Target, NLP/P60 from Rhodobacterales (possibly a single domain): MAHVSLKGLVEATAFTEGELHAVNRPGPADLLNAPGGKRERQLLTGESFRVLDVERKSHGETYSEYAFGFAEADGYVGYISRSYLRPAQFPVTHRVSAARAIGIESRDVKQPGTPIMLSMGSLVRASGHEDNWFNTQVYAPHVGVNRWVRGTQLALVDQYETDPVAVSDRLIGTPYLWGGNSAFGIDCSGLVQIGCRMCNIPCPGDSDMQARDLGETLPPGTPPQRGDLMFWKGHVAWVADPETLLHANAHHMATAYEPIAVAIARIEAAGDGPVTRHARLT

Starting design, a 91-residue minibinder: MDSDSSLSFRSLFRRLRRSDEELRRILEELLDERDPDRMREILERAAESEDLTPEAREFFKGLLGLFEFFEGRGFGLSTFQMFMRRRFFER

Predicted starting complex, target first:
């Protein structure tokens, strides 16, 4: 097989390296299908994005800059406002393991200053800790802006869980948001992805990609068990137990439990068809 | 089109897409492919195809390089297909 190391092909792609950046804001950053376009996904604080190109969108006499590239964690491709990114300089050390974490300006909870809120899955760099409070750099337009986060809300970046449904369960009641990936608003595939990611299970971002790639397809009629996935056209749910789903959906407008039989009947009655795939992670 | 610059990869795509039906057919096949070995074969054949213009062959050589770039980073063909959609079709 001839390799594509031909010099002309490399020059024609103009994509030999790209530049590694990270999301530098406390809330999620929208990942768009085009400059100023539609949100298809979000990246969380500290997540890495590899910039391949920068594109401008005009607003009369001014313009906005959008980075084009991909998320390092799963290869999700799109556009992100350049204002949300900074070059990645220092490695992250911890991830938010609770549904939400709060960063405050001091360890005195009665003197919080201007707090920041972080979603489950956000990545931070802790410079030190004392009495189970971590001094973190989360949002730093200026050097030295720090926020204290309680250690019970954090895990080391290499410390993984084993039950993705338990992870996603912590997000019960989170509002449904198309393209959402956070504890402030999440969609069906985002809920599955955060559950997988906290357990070190590779998981693509969209439900159609998950339907193609995630887990192993089970024969029809296989009894459902906790940790299985059920797919419909444009939808995905965790199996929480043999009779119950855990999913983010527009019917509940939230992450919620739902009996499997009820969900199947409801989705079919809405004209959205049957379960198209039942899968199990290995 | 910018009169001061070389054609960008995206500008080349837009021009070729409008004028080359065989290129359009191959791109649609690439978006539907589920087997990475088949994907590579389609790209390699297109890059050398006498049924395409030299410009179109260079475009597919570029796509083959992009596909291999994502493979080298451990990403599946879905990343390559998403790149094509976001950069070329959803624009």
């Amino acid at each position: 097989m001839a390799h594509v190391s031909l010099k002309g092909l490399v020059e024609a792609t103009a994509f030999t390296e790209g530049e590694l950046h990270a999301v530098n804001r406390p809330g999620p950053a929208d990942l768009l299908n085009a400059p100023g376009g539609k949100r298809e996904r979000q990246l969380l604080t500290g997540e890495s994005f590899r910039v391949l190109d920068v594109e401008r969108k005009s607003h009369g006499e001014t313009y906005s800059e959008y980075a084009f590239g991909f998320a390092e964690a799963d290869g999700y491709v799109g556009y992100i406002s350049r204002s949300y990114l900074r070059p990645a300089q220092f490695p992250v050390t911890h991830r938010v393991s609770a549904a939400r974490a709060i960063g405050i300006e001091s360890r005195d909870v009665k003197q919080p200053g201007t707090p920041i809120m972080l979603s489950m899955g956000s990545l931070v760099r802790a410079s030190g800790h004392e009495d189970n409070w971590f001094n973190t750099q989360v949002y730093a337009p200026h050097v030295g802006v720090n926020r204290w986060v309680r250690g019970t809300q954090l895990a080391l970046v290499d410390q993984y869980e084993t039950d993705p449904v338990a992870v996603s369960d912590r997000l019960i009641g989170t509002p449904y948001l198309w393209g959402g990936n956070s504890a402030f608003g999440i969609d069906c595939s985002g809920l599955v992805q955060i559950g997988c990611r906290m357990c070190n299970i590779p998981c693509p971002g969209d439900s159609d990609m998950q339907a193609r790639d995630l887990g192993e397809t089970l024969p029809p009629g296989t009894p459902p068990q906790r940790g299985d996935l059920m797919f419909w056209k444009g939808h995905v749910a965790w199996v929480a137990d043999p009779e119950t789903l855990l999913h983010a959906n527009a019917h509940h407008m939230a992450t919620a439990y739902e009996p499997i039989a009820v969900a199947i009947a409801r989705i079919e009655a809405a004209g959205d068809g049957p379960v198209t795939r039942h899968a199990r992670l290995t | 089109m910018d009169s001061d610059s070389s054609l960008s990869f995206r500008s080349l795509f837009r021009r070729l897409r409008r004028s080359d039906e065989e290129l359009r057919r191959i791109l649609e096949e690439l978006l539907d492919e589920r087997d990475p070995d088949r994907m590579r074969e389609i790209l390699e054949r297109a890059a050398e195809s006498e049924d395409l213009t030299p410009e179109a062959r260079e475009f597919f050589k570029g796509l083959l390089g992009l596909f291999e770039f994502f493979e080298g980073r451990g990403f599946g063909l879905s990343t390559f297909q998403m790149f094509m959609r976001r950069r070329f079709f959803e624009r």

The site centres on target strands bearing L52, F68, F70 and G75–V77. Around them lie target D53, E55, R50 and E72, and a helix bearing M209 and R212. The binder approaches mainly with helices 4 and 5 and the loop between them. All structures and outcomes here are computed, and none is confirmed by experiment. Swaps always name binder residues.

The first mutant is F75→A + M82→D. Binder F75 rests against target F70, E72, D74 and G75, and M82 against target Y76, V77 and M209. Carrying both swaps, the modelled complex appears far less stable than the starting design. No reliable placement of the binder emerges. Losing an aromatic ring and putting a charge beside nonpolar side chains could each be costly, and the pair does not separate them. The starting design remains the best design so far.

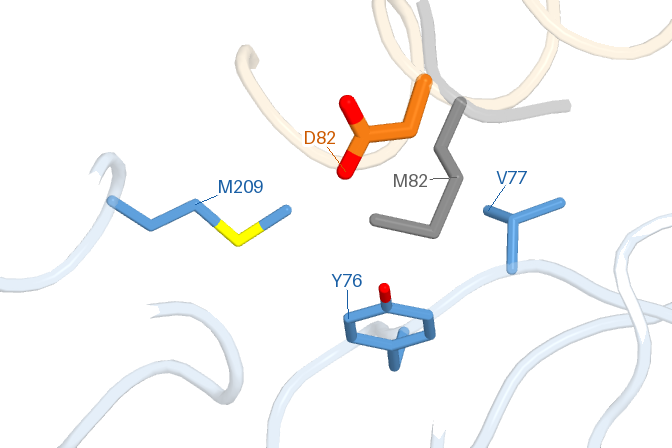
M82→D beside target Y76, V77 and M209, with the old side chain gray, the new one orange and target residues blue. Each close-up shows one of several predicted models, with close polar atoms joined by dashes; some don't hold up in repeat predictions, and the text doesn't count them.

R87→Y replaces a helix 5 arginine that lies against target D53 and F68 and forms salt bridges with target D53 and E55. This mutant is predicted to bind more tightly than the best design so far. The tyrosine gives up the salt bridges but hydrogen-bonds to target D53 and still meets target F68. Nearby contacts rearrange, with binder R86 gaining a salt bridge to target E40 and binder R10 replacing R91 as a hydrogen-bond partner of target Y79. A ring with a polar tip probably suits a spot where an aromatic residue adjoins an acid. The swap is carried forward.

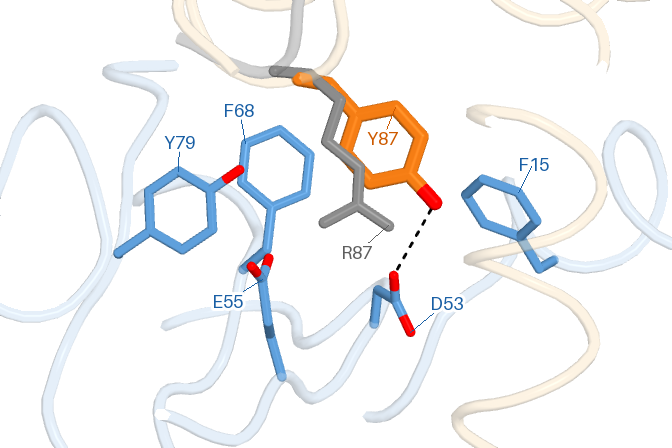
R87→Y with target D53, E55, F68 and Y79.

In L66→I + E90→N, the leucine has no lasting contact with the target, and the glutamate only grazes target N33. The predicted effect is a probable wash. Binder I66 reaches target F15 and N90 meets target A34, while binder F75 leaves target E72 and S78 leaves target M209. These small gains and losses may cancel, and neither swap is kept.

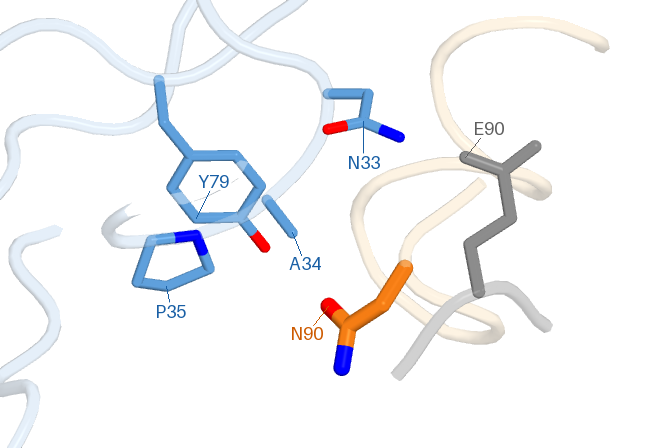
E90→N with target N33, A34 and P35.

E90→N is next made alone, removing the same glutamate at the fringe of target N33. The modelled complex appears about as stable as the best design so far. The asparagine again lies against target A34, while binder F75 and R86 lose touch with target E72 and Y76, respectively. This edge position seems indifferent to losing its charge, and the swap is dropped.

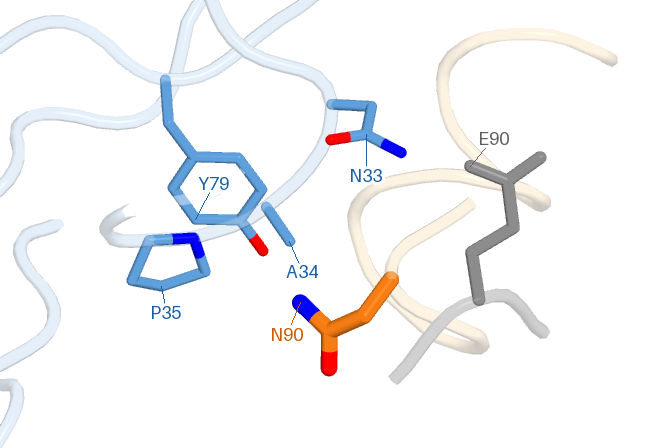
E90→N alone, with target N33, A34, P35 and Y79.

P54→D changes a helix 4 proline that makes no persistent target contact. The mutant is expected to bind about as tightly as the best design so far. The aspartate finds no steady partner either, which probably explains why so different a side chain matters so little. Proline stays.

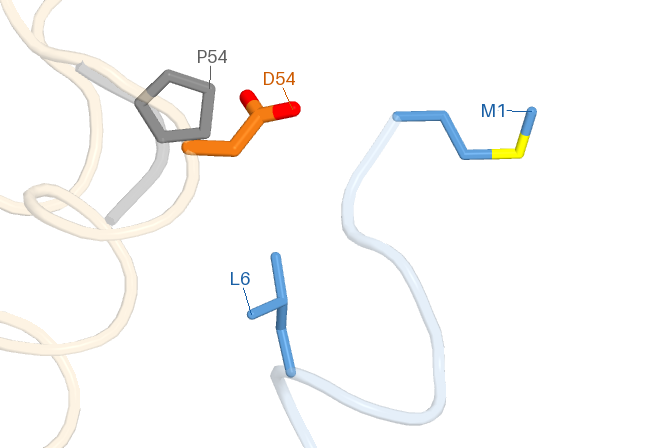
P54→D with target M1 and L6.

S5→P + R73→K combines a serine that does not engage the target with an arginine that touches target F70, forms a salt bridge with target E72 and sits near the like charge of target R50. The prediction is a probable wash. The binder shifts, yet K73 reproduces all these relationships and P5 stays unengaged. Either basic side chain apparently serves here. Neither swap is adopted.

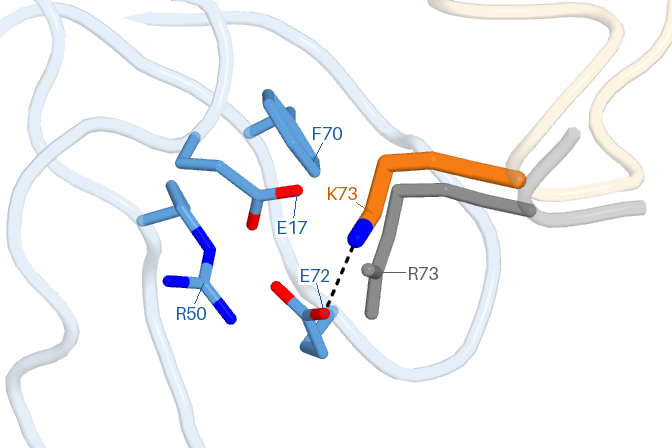
R73→K with target R50, F70 and E72.

The next mutant is S3→M + T79→Y. Binder S3 has no regular partner, whereas T79 sits against target G75 and hydrogen-bonds to its backbone. With these swaps, the modelled complex appears far less stable than the best design so far. M3 remains unengaged. Y79 spreads over target D74–Y76, P204 and M209, and hydrogen-bonds to the backbone of target G205 instead of G75. Binder F75 and R86 also lose contact with target E72 and Y76. The bulky ring is the likelier cause, perhaps by disturbing a close fit, although it is not isolated here. Both swaps are discarded.

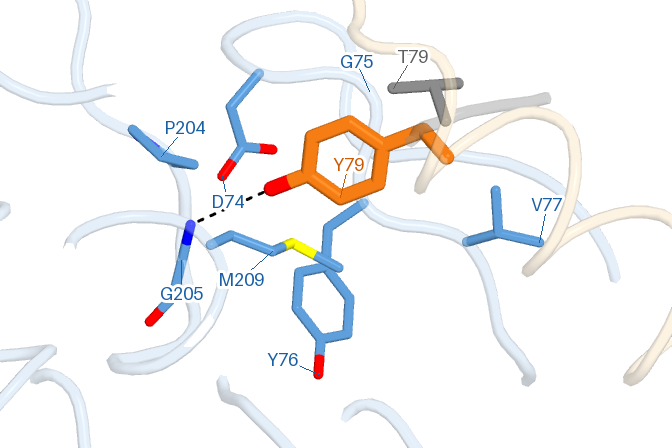
T79→Y with target D74, G75, Y76, P204, G205 and M209.

T79→R alters only that threonine, with its backbone hydrogen bond to target G75. The mutant is predicted to bind less tightly than the best design so far. The arginine still touches target G75 and reaches target M209, but its hydrogen bond goes to the backbone of target D74, and binder S78 loses one to target R212. Both larger replacements forfeit the bond to target G75, suggesting that a short polar side chain fits best against this glycine. Threonine is retained.

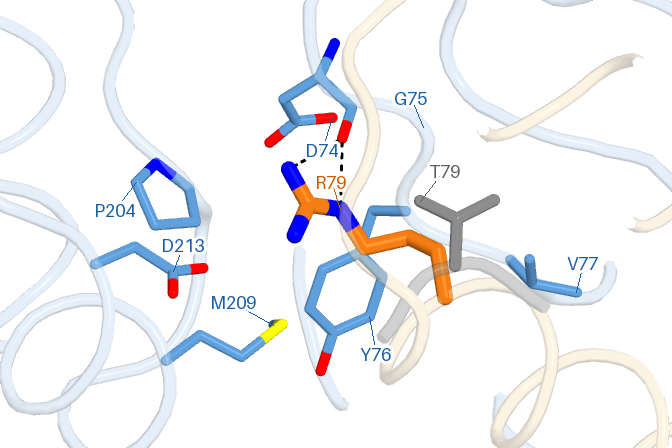
T79→R with target D74, G75 and M209.

S6→Y + S8→Q replaces two helix 1 serines, neither in steady contact with the target. The computed result is a probable improvement. Binder Y6 lies against target T16 and L52 and hydrogen-bonds to the T16 backbone, while Q8 merely brushes target L9. Binder M1 also picks up target E19, and R34 settles against target R212. The tyrosine plausibly extends the interface onto surface that serine cannot reach, but neither swap is tested alone. Both join R87→Y in the best design so far.

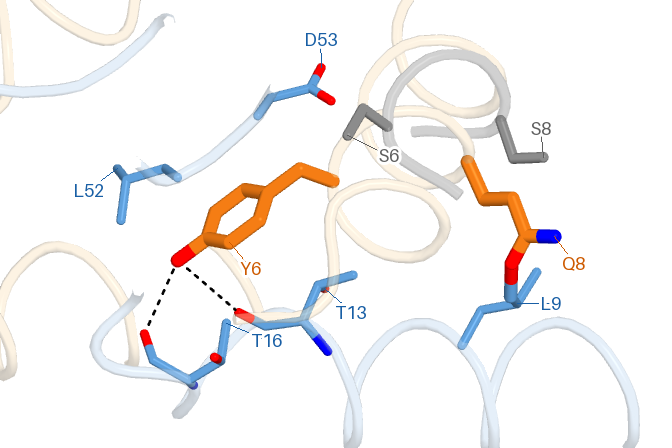
S6→Y + S8→Q with target L9, T16 and L52.

F83→Q changes a helix 5 phenylalanine nestled among target L52, F68 and V77. Carrying this swap, the modelled complex appears far less stable than the best design so far. The glutamine keeps only target V77, the binder shifts, and binder M1 loses target E19, V51 and L52. New hydrogen bonds from binder S78 and Q81 to target D213 and R212 do not compensate. An amide probably cannot cover this hydrophobic patch as the ring does, and the swap is rejected.

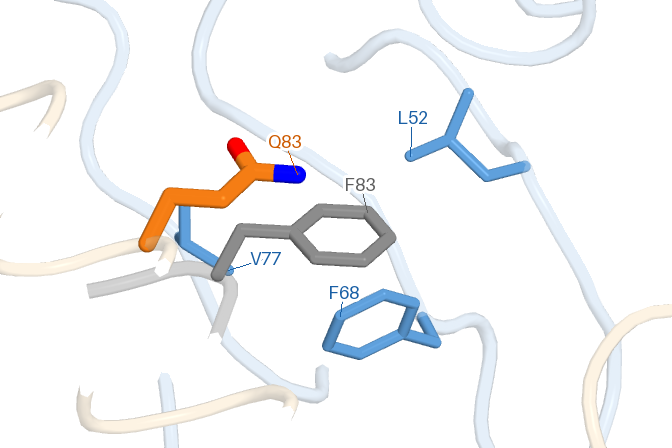
F83→Q with target L52, F68 and V77.

M82→Q revisits the methionine lying against target Y76, V77 and M209. The mutant is predicted to bind about as tightly as the best design so far. Glutamine loses target M209 but keeps Y76 and V77, adding a hydrogen bond to the V77 backbone. A neutral side chain of similar length thus seems sufficient, though the shorter, charged aspartate tried earlier remains untested on its own. Methionine stays.

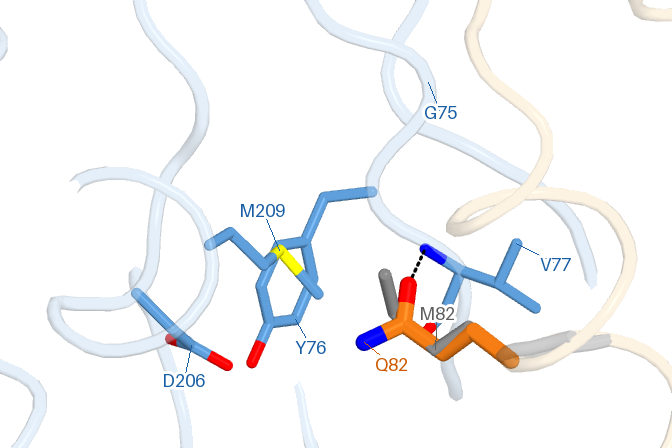
M82→Q with target Y76, V77 and M209.

L66→I + R73→K pairs the unengaged leucine with the arginine that touches target R50 and F70 and forms a salt bridge with target E72. The predicted effect is a probable wash. This time I66 finds no stable partner. K73 keeps target F70 and the salt bridge, and remains near target R50 without resting against it. These conservative swaps seem to preserve the chemistry that matters, and neither is carried forward.

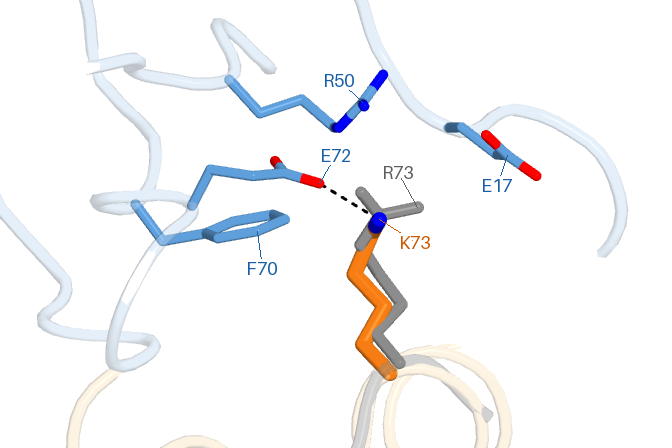
R73→K with target E17, R50, F70 and E72.

In R34→P + R86→N, binder R34 lies against the like-charged target R212. Binder R86 touches target N33, E40 and Y76, forms a salt bridge with E40, and makes hydrogen bonds involving the backbone with target V77 and Y79. The modelled complex appears less stable than the best design so far. P34 hardly reaches target R212. N86 keeps target N33 and those hydrogen bonds but loses target E40 and Y76. Any relief of charge repulsion at position 34 seems insufficient to offset this, and the pair is dropped.

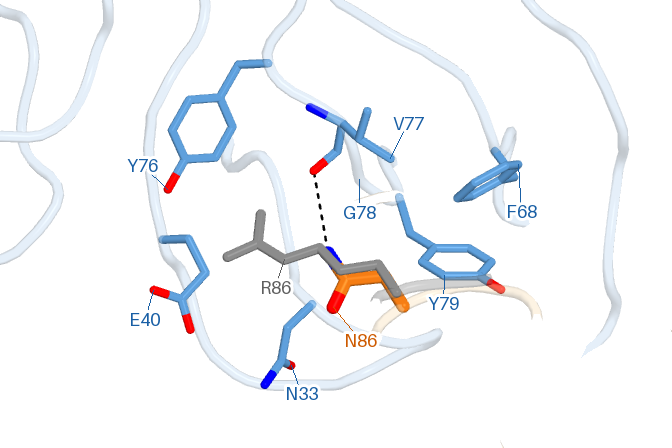
R86→N with target N33, E40, Y76, V77 and Y79.

R86→N alone removes the arginine spanning target N33, E40, Y76, V77 and Y79. This mutant is predicted to bind less tightly than the best design so far. Asparagine retains only the hydrogen bond to the target V77 backbone, and binder R10 and R91 lose their contacts with target Y79. The swap could therefore account for the preceding result by itself, probably because asparagine lacks the reach and charge to pair with target E40. Arginine is kept.

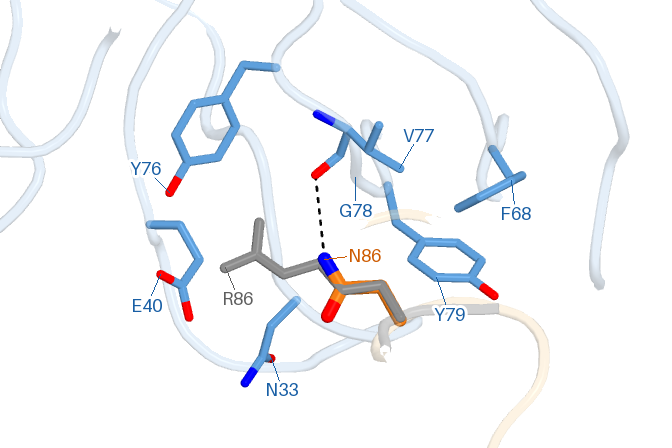
R86→N alone, with target N33, E40, Y76, V77 and Y79.

S5→P + M82→Q combines the unengaged serine with the methionine that meets target Y76, V77 and M209. The prediction is a probable wash. P5 just skims target A14, and Q82 again trades target M209 for a hydrogen bond to the target V77 backbone, apparently an even exchange. Neither swap is kept.

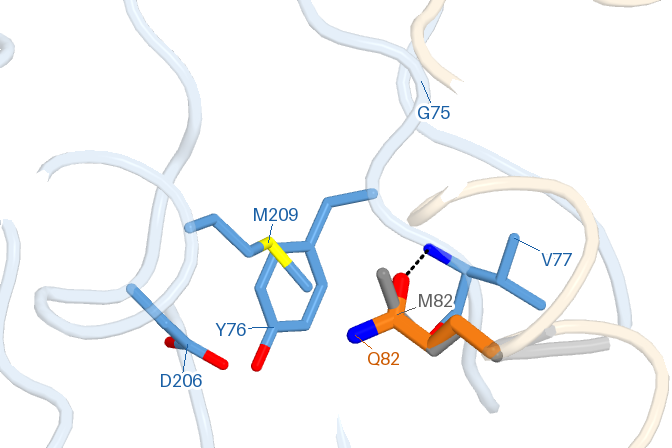
M82→Q with target G75, Y76, V77 and M209.

The best design overall carries S6→Y + S8→Q + R87→Y. It is predicted to bind better than the starting design, with a confidently modelled interface.

Final design: MDSDSYLQFRSLFRRLRRSDEELRRILEELLDERDPDRMREILERAAESEDLTPEAREFFKGLLGLFEFFEGRGFGLSTFQMFMRRYFFER

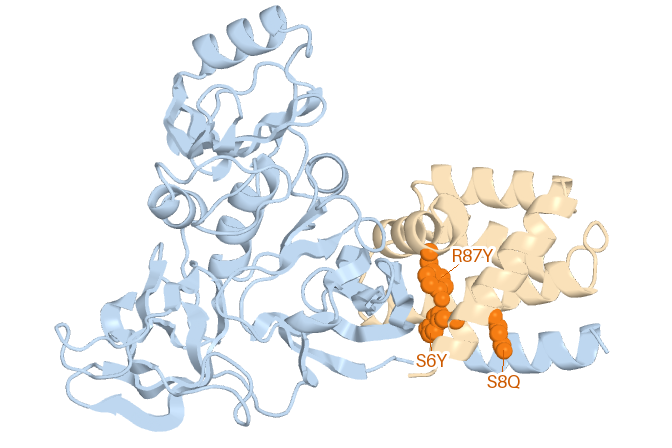
The whole final complex, with the target pale blue, the binder pale orange and the side chains that differ from the start as orange spheres.

For this target, the predictions favor an interface carried by binder helix 5: phenylalanine at 83 over target L52, F68 and V77, a small hydrogen-bonding residue such as threonine at 79 against target G75, a long basic side chain at 86 reaching target E40, and tyrosine at 87 between target D53 and F68. They also favor Y6 near target T16 and L52, tested only together with Q8. Position 82 accepts methionine or glutamine, position 73 accepts arginine or lysine beside target E72, and the swaps tried at 5, 54, 66 and 90 make little difference. The predictions argue against bulk at 79, a polar replacement at 83, a short neutral residue at 86, and combining loss of the F75 ring with an acid at 82.